Reshaping a minibinder against NADPH-dependent 7-cyano-7-deazaguanine reductase

The binder covers a patch of beta strands on the NADPH-dependent 7-cyano-7-deazaguanine reductase of Aquifex aeolicus, where exposed aromatic and aliphatic side chains are bordered by polar and charged ones. It is a 63-residue minibinder that meets this surface with three strands and a helix. All structures and binding effects described here are computed, not measured.

Target sequence: MEAKEKKYGEIEIEKAQLEAWPNPNPERDYMIEITFPEFTCLCPRSGYPDFATIKIRYIPDKYIVELKSLKLWLNKFRNRYISHEAATNEIYQALYDLLKPRFLEVVGDFHPRGNVHTVVRVRSDENYG

Starting binder: QNYMEFYHEGEFEGYPFVVYMRVENGEPKAMNVEIFDIDDEYEDEIRDEVKEQAVEEAREELQ

The predicted pose of the binder on its target:
């Protein structure tokens, strides 16, 4: 029996966690914008897919998010029964706790279902428009 | 420019799937896909093939 196979599975699960890297330019404020266009979670009531674009904007302090880990972590929502609001807030909170950024905004822009278009916006400041 | 968007359901290798489709000027494009009852790694391997099948199925429906 190869411990390597089990270790790979455990490492892949652990590597699906968000990772932070040092900010290469902490001396200035700059905005990082990330778009994840193929976000999926499952409707808690029906199990039907909720498709969305996730848009992340942040001004880093000490840390930036490693993009491959972000992609893998977001893809884990494919099997999650979770509301639009809860998913967007969970993404926001996970990124905030990891990065402790100077500013963070996460937008869940969910594709319309039943003539309803939901956009959920969570920000680290109180400037919602 | 005319387009419409809709959800397309199908099956690939026994796996049910749902695709968010966009049709622009009569040509369907697969945007998002969810494949059910499948391991995540294999889903990533076949996503493009599922999208291609969904596009062909949509073309037949639009005729």
């Amino acid at each position: 029996m190869e411990a390597k196979e089990k270790k790979y599975g455990e490492i892949e699960i652990e590597k699906a966690q968000l990772e932070a890297w040092p900010n290469p330019n902490p001396e200035r404020d700059y905005m990082i914008e990330i778009t994840f266009p193929e976000f999926t979670c499952l409707c808690p009531r029906s199990g039907y897919p909720d498709f969305a674009t996730i848009k992340i904007r942040y001004i880093p302090d000490k840390y930036i998010v490693e993009l491959k880990s972000l992609k893998l972590w977001l893809n884990k929502f494919r099997n999650r029964y979770i509301s639009h609001e809860a998913a967007t807030n969970e993404i926001y909170q996970a990124l905030y706790d990891l990065l402790k950024p100077r500013f963070l905004e996460v937008v869940g822009d969910f594709h319309p279902r039943g003539n309803v278009h939901t956009v959920v916006r969570v920000r680290s400041d109180e400037n919602y428009g | 420019q005319n387009y419409m968007e809709f959800y397309h359901e199908g099956e690939f290798e026994g796996y049910p799937f749902v695709v968010y489709m966009r049709v622009e000027n009569g040509e369907p494009k697969a945007m998002n896909v969810e494949i059910f009852d499948i391991d995540d790694e294999y889903e990533d391997e076949i996503r493009d093939e599922v999208k291609e099948q969904a596009v062909e199925e949509a073309r037949e429906e639009l005729q």

Initially, the binder's strands lie across the target's Leu42, Tyr48, Pro49 and Phe51, while its helix forms salt bridges with the target's Glu38 and Arg78. Each variant is built on and compared with the best design so far, which I call the template.

In silico, Phe36Tyr should lower affinity for the target. The binder's loop residue Phe36 rests against target Leu42 and Pro49. An added hydroxyl may be unwelcome on that nonpolar surface, but the variant has no reliable pose in which to check this. Phe36 stays.

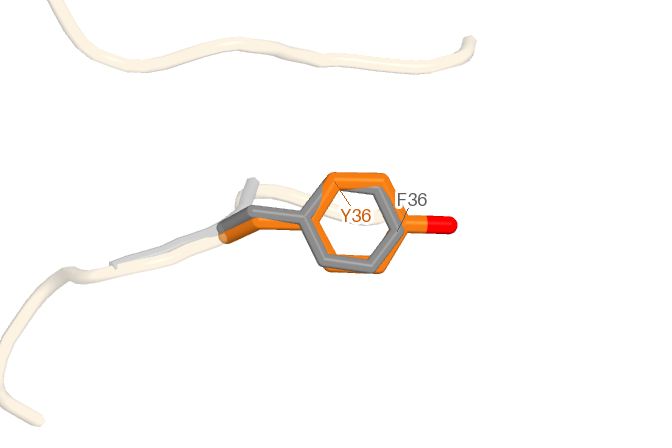
Phe36Tyr, with the old binder overlaid on the new pose, the old side chain gray and the new orange; target residues, blue in close-ups, are too distant to appear. These views use one predicted model apiece and draw its polar contacts as dashes; a bond that most other predictions lack is treated as absent in the text.

Introduced into the binder, Glu9Tyr compromises predicted affinity. Glu9, on the first strand, hydrogen-bonds to target Tyr48. Losing that bond could matter, though the variant cannot be placed confidently enough to say what tyrosine does instead. The template keeps Glu9.

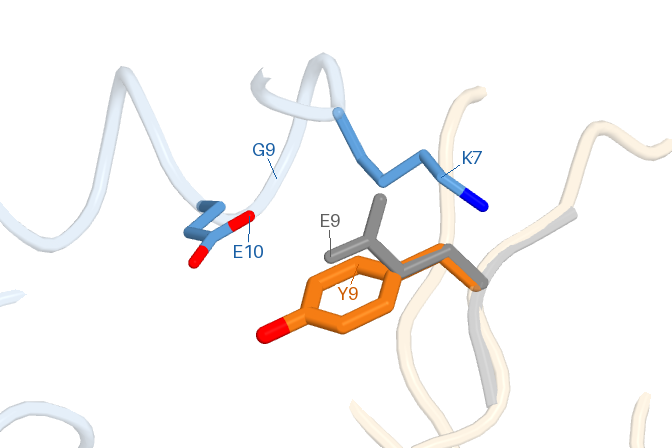
Glu9Tyr, with the old binder overlaid on the new pose, near target Lys7, Gly9 and Glu10.

With Tyr20Leu and Glu34Tyr, the binder's modelled hold on the target tightens. On the second strand, Leu20 touches target Phe51 and His111 as the tyrosine did. On the third, Tyr34 keeps the glutamate's contacts with target Leu42, Pro49 and Phe51, drops Thr40 and adds a hydrogen bond to Asn79. A ring plausibly suits this greasy patch better than a carboxylate, although either change could be responsible. Both enter the template, even though binder Phe36 loses its packing.

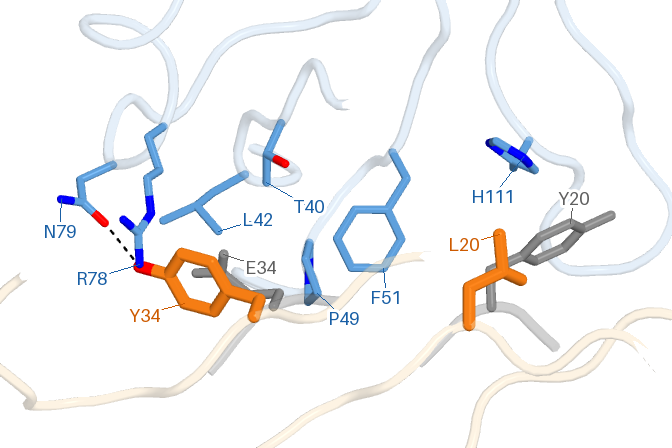
Tyr20Leu and Glu34Tyr with target Leu42, Pro49, Phe51, Asn79 and His111.

With Tyr7Gln and Glu43Gln, the binder is predicted to hold the target more firmly. First-strand Gln7 gives up the tyrosine's contacts with target Phe51, Pro112 and Arg113, but hydrogen-bonds to Tyr48. In the helix, Gln43 leans on target Arg78 in place of a salt bridge. Binder Asn32 also gains hydrogen bonds to the backbone of target Glu38 and Phe39, so the benefit may come from better seating overall. Both changes carry forward.

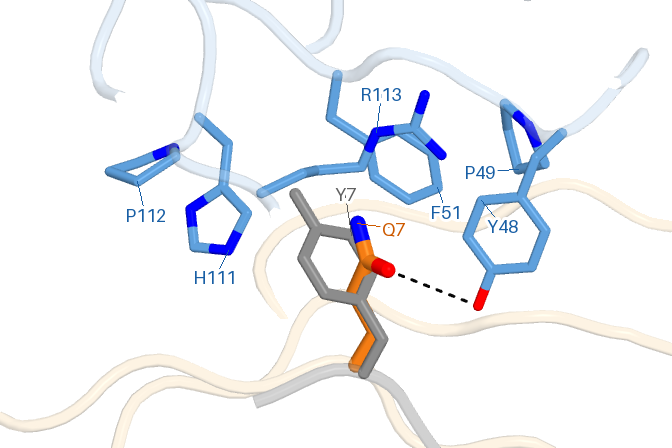
Tyr7Gln among target Tyr48, Phe51, Pro112 and Arg113.

After Val18Ile and Gln43Tyr, the binder shows a large computed loss in affinity relative to the template. Second-strand residue 18 still touches target Tyr48, Pro49 and Phe51, and binder residue 43 still meets target Arg78. However, binder Gln7 and Glu9 lose their hydrogen bonds to target Tyr48, suggesting that added bulk disturbs the fit. Neither change is kept.

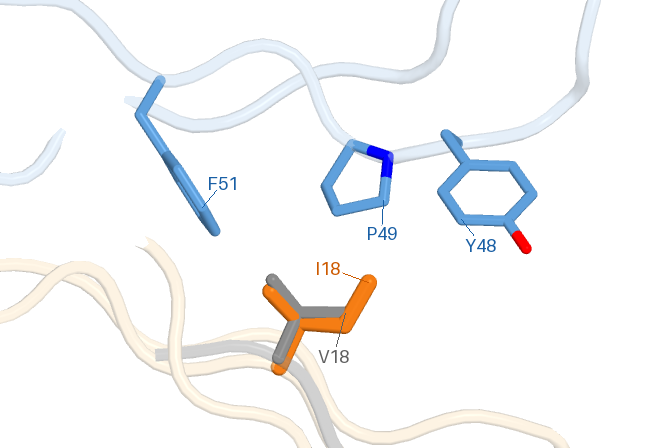
Val18Ile against target Tyr48, Pro49 and Phe51.

In silico, Glu5Leu with Gln43Asp should lower affinity sharply. In the template, first-strand Glu5 both touches and hydrogen-bonds to target His111, whereas leucine can only touch it. The shorter Asp43 loses contact with target Arg78, and binder Asn32 loses its hydrogen bonds along target residues 38 to 40. These polar losses may explain the drop, and the pair is discarded.

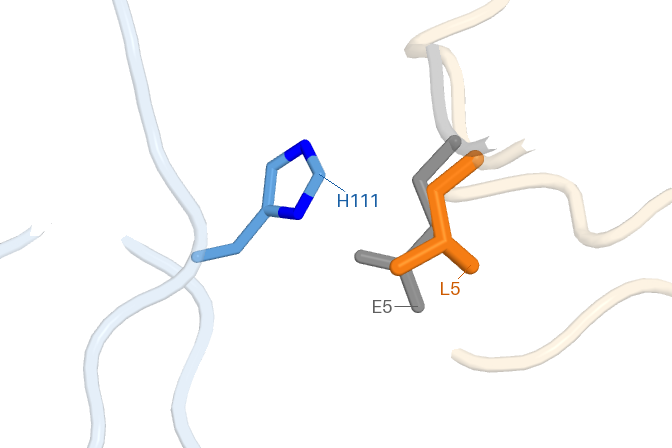
Glu5Leu beside target His111.

Introduced together, Val18Tyr and Glu41Tyr severely compromise predicted affinity. Binder position 41 has no lasting target contact before or after. Tyr18 keeps the valine's partners, but the bonds from binder Gln7 and Glu9 to target Tyr48 vanish again, which points toward crowding. New hydrogen bonds from the binder's backbone to target Tyr8 apparently do not compensate, and the template stands.

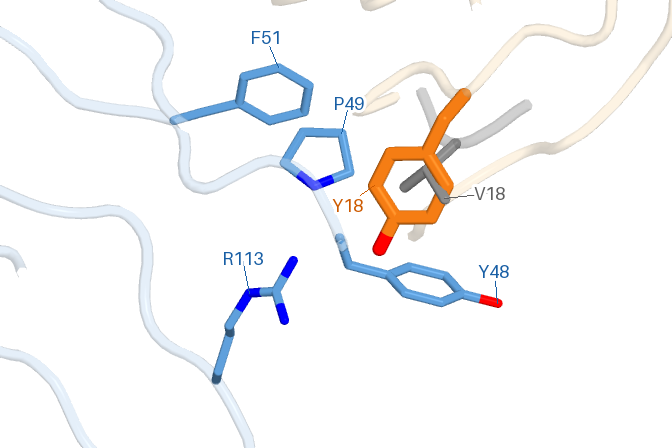
Val18Tyr with target Tyr48, Pro49, Phe51 and Arg113.

With Asp40Asn, the binder's computed hold tightens. In the template, this helix aspartate forms a salt bridge with target Arg78 and a hydrogen bond with Asn79. Asparagine instead lies against Arg78 and bonds to the backbone of target Asn75. Unlike a carboxylate, its amide can donate a hydrogen bond, which may be the advantage. Asn40 joins the template.

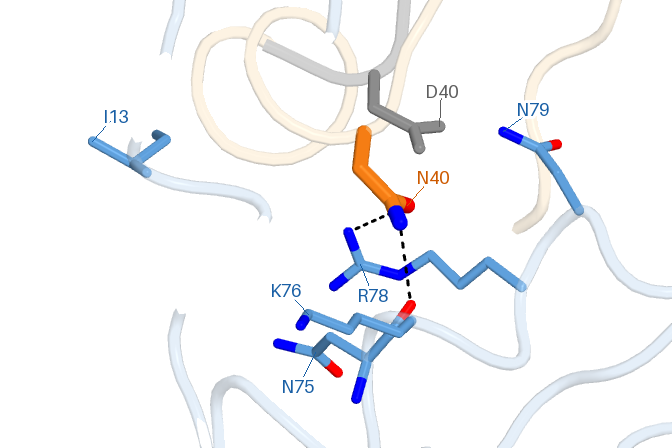
Asp40Asn near target Asn75, Lys76, Arg78 and Asn79.

With Tyr34Val, the binder is expected to hold the target far less firmly. Valine retains contact with target Thr40, Pro49 and Phe51, but no longer reaches Leu42 or Arg78 and cannot bond to Asn79. Because this change comes alone, it is good evidence that the tyrosine matters, probably through its reach and its hydroxyl. Tyr34 stays.

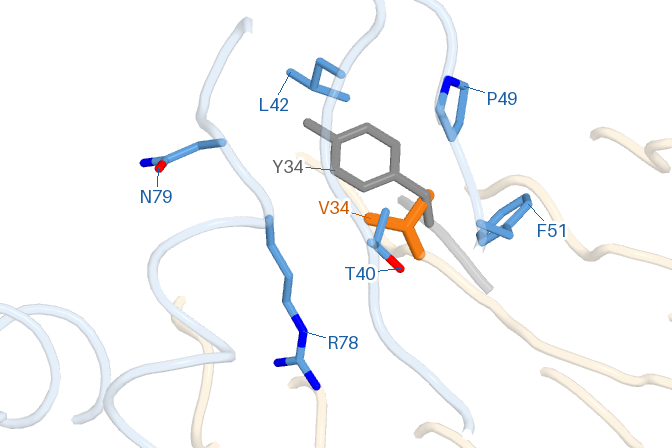
Tyr34Val with target Thr40, Leu42, Pro49, Phe51, Arg78 and Asn79.

After Val18Ile and Asn32Tyr, predicted affinity falls far below the template's. Third-strand Asn32 hydrogen-bonds to target Thr40 and the backbone of Phe39. Tyrosine forfeits those bonds while adding contact with target His111. The pose shifts, and binder residues 18 and 20 both leave target Phe51. A small polar side chain seems better suited to position 32, though Ile18 may share the blame. Both are dropped.

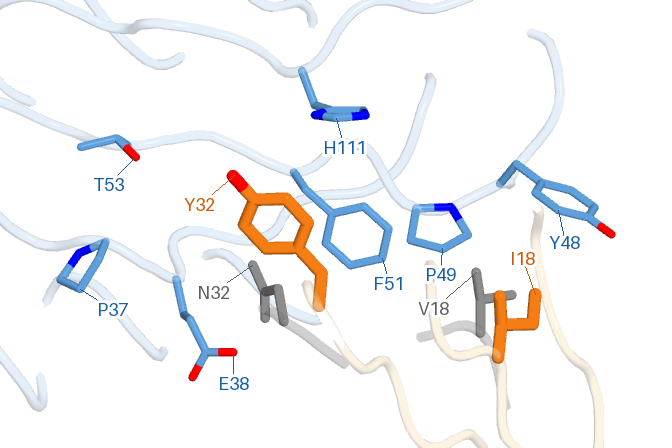
Asn32Tyr and Val18Ile with target Glu38, Tyr48, Pro49, Phe51 and His111.

In silico, Leu20Tyr with Arg47Lys should greatly lower affinity. Restoring Tyr20 preserves the contacts with target Phe51 and His111. In the helix, Lys47 loses the arginine's salt bridge to target Glu38 yet remains near the positive target Arg78, plausibly keeping a repulsion without the offsetting attraction. Binder Asn40 also loses its bond to target Asn75. The template is unchanged.

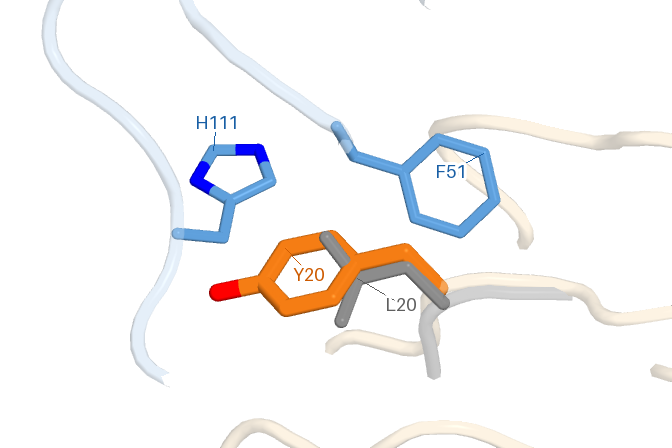
Leu20Tyr against target Phe51 and His111.

Introduced into the binder, Gln7Phe and Glu9Phe reduce modelled affinity. Both original residues hydrogen-bond to target Tyr48. Phe7 instead meets target Phe51 and His111, Phe9 rests on target Tyr48, and binder Val18 loses touch with target Tyr48 and Phe51. The rings appear to displace existing packing while sacrificing polar bonds, and neither is retained.

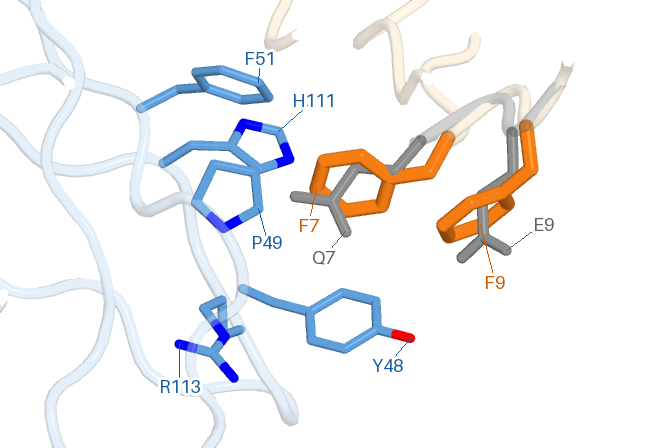
Gln7Phe and Glu9Phe around target Tyr48, Phe51 and His111.

With Gln7Asp and Val18Leu, the predicted hold loosens. Asp7 keeps the bond to target Tyr48 and gains a salt bridge with Arg113, while Leu18 has the same partners as valine. Those local contacts do not explain the decline. It may arise elsewhere, as binder Glu9 loses its bond to target Tyr48 and binder Tyr34 leaves target Thr40. The variant is set aside.

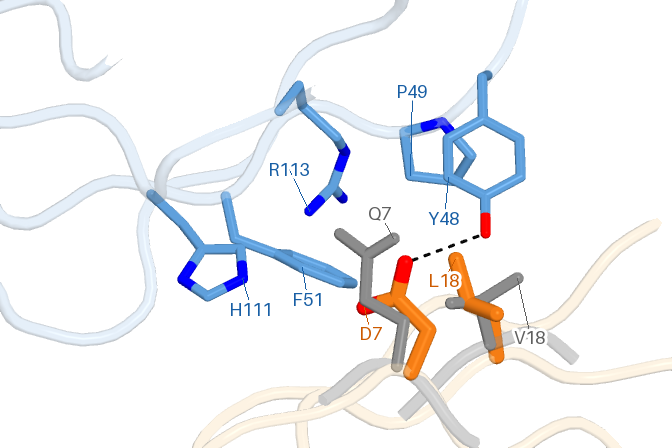
Gln7Asp and Val18Leu with target Tyr48, Pro49, Phe51 and Arg113.

With Asn32Val and Gln43Asp, the binder is computed to hold the target much less firmly. Val32 still touches target Glu38 and Phe51, but its side chain cannot hydrogen-bond. Gln43 only grazes target Arg78, whereas Asp43 pairs with target Lys7 in a shifted pose that takes binder Asn40 away from target Asn75 and Arg78. Either change might drive that shift, and neither is adopted.

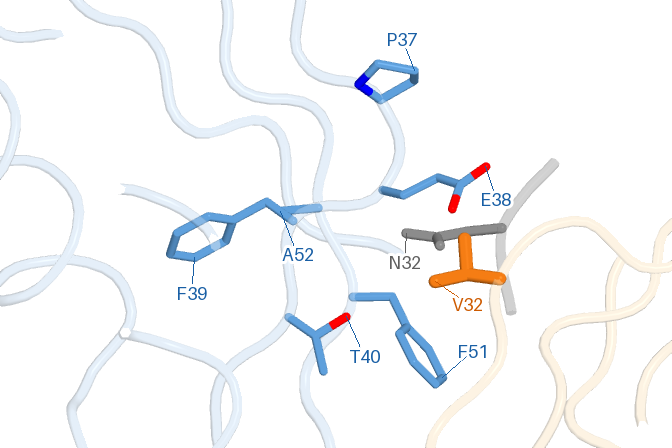
Asn32Val beside target Glu38, Phe39, Thr40 and Phe51.

After Leu20Tyr and Arg47Tyr, the binder shows a large predicted loss in affinity against the template. Tyr20 keeps the leucine's contacts and adds a hydrogen bond to target His111. Tyr47 replaces the salt bridge to target Glu38 with a hydrogen bond, and binder Asn32 loses its bond to target Thr40. The missing charge pair, the extra bulk at position 20, or both could be the cause. Leu20 and Arg47 stay.

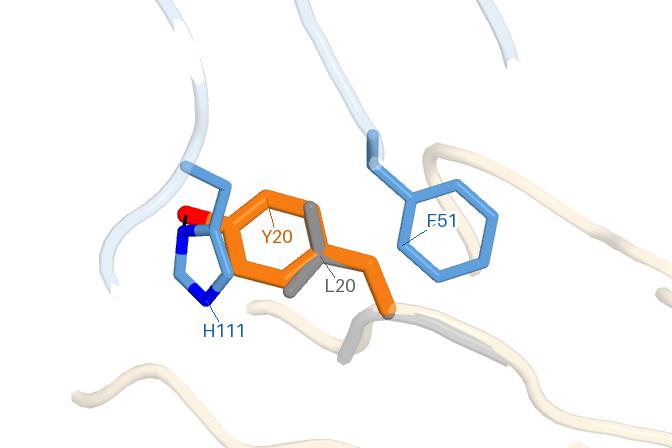
Leu20Tyr beside target Phe51 and His111.

In silico, Glu9Leu with Tyr34Ser should lower affinity steeply. Leu9 loses the bond to target Tyr48 and finds no stable partner. Ser34 reaches only target Pro49 and Phe51, giving up Thr40, Leu42, Arg78 and Asn79. This agrees with the effect of valine at position 34, although the two changes cannot be separated here. Both are rejected.

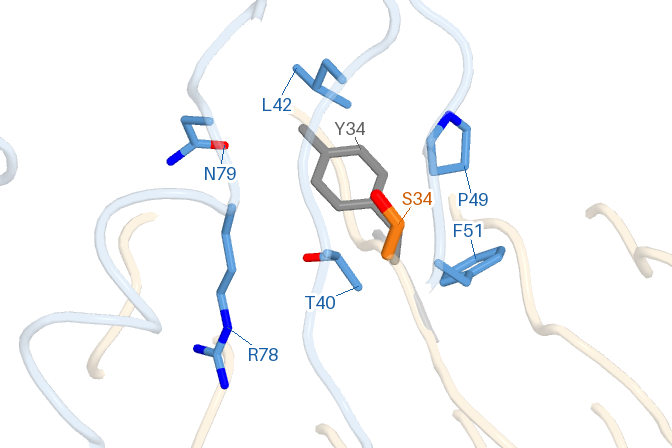
Tyr34Ser with target Thr40, Leu42, Pro49, Phe51, Arg78 and Asn79.

The best design overall carries Tyr7Gln, Tyr20Leu, Glu34Tyr, Asp40Asn and Glu43Gln. It is predicted to bind far better than the starting binder, and its interface is modelled with confidence.

Final binder: QNYMEFQHEGEFEGYPFVVLMRVENGEPKAMNVYIFDIDNEYQDEIRDEVKEQAVEEAREELQ

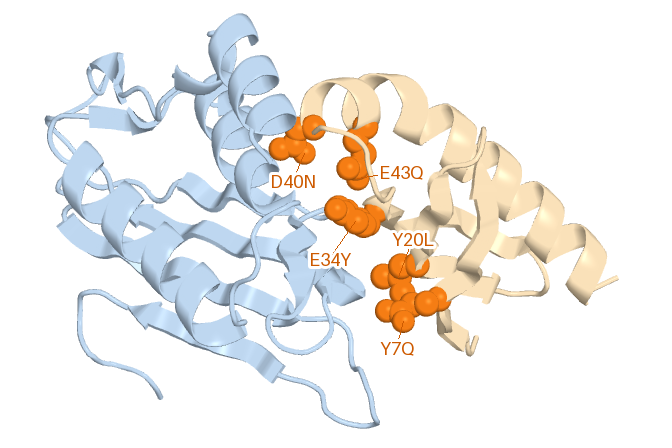
The final complex, with the target pale blue, the binder pale orange and side chains that differ from the start as orange spheres.

For this target, the predictions favor a closely fitted nonpolar center with a polar rim. Binder position 34 wants a long aromatic side chain with a polar tip, as tyrosine spans target Leu42, Pro49 and Phe51 and bonds to Asn79. Beside it, the modest aliphatic side chains of binder Val18 and Leu20 cover target Tyr48, Pro49, Phe51 and His111.

Around the rim, they favor hydrogen bonds from binder Glu5 to target His111, from binder Gln7 and Glu9 to target Tyr48, from binder Asn32 to target Phe39 and Thr40, and from binder Asn40 to the backbone of target Asn75. The binder's helix adds complementary charge, pairing Arg47 and Lys51 with target Glu38, and its Asp44 with target Arg78.

The predictions argue against shrinking binder position 34, enlarging 18 or 20, putting tyrosine at 36, replacing Arg47, or exchanging the rim's hydrogen bonds for hydrophobic bulk. The support is most direct for Tyr34 and Asn40, where single changes come with interpretable contacts, while most other preferences are inferred from paired changes.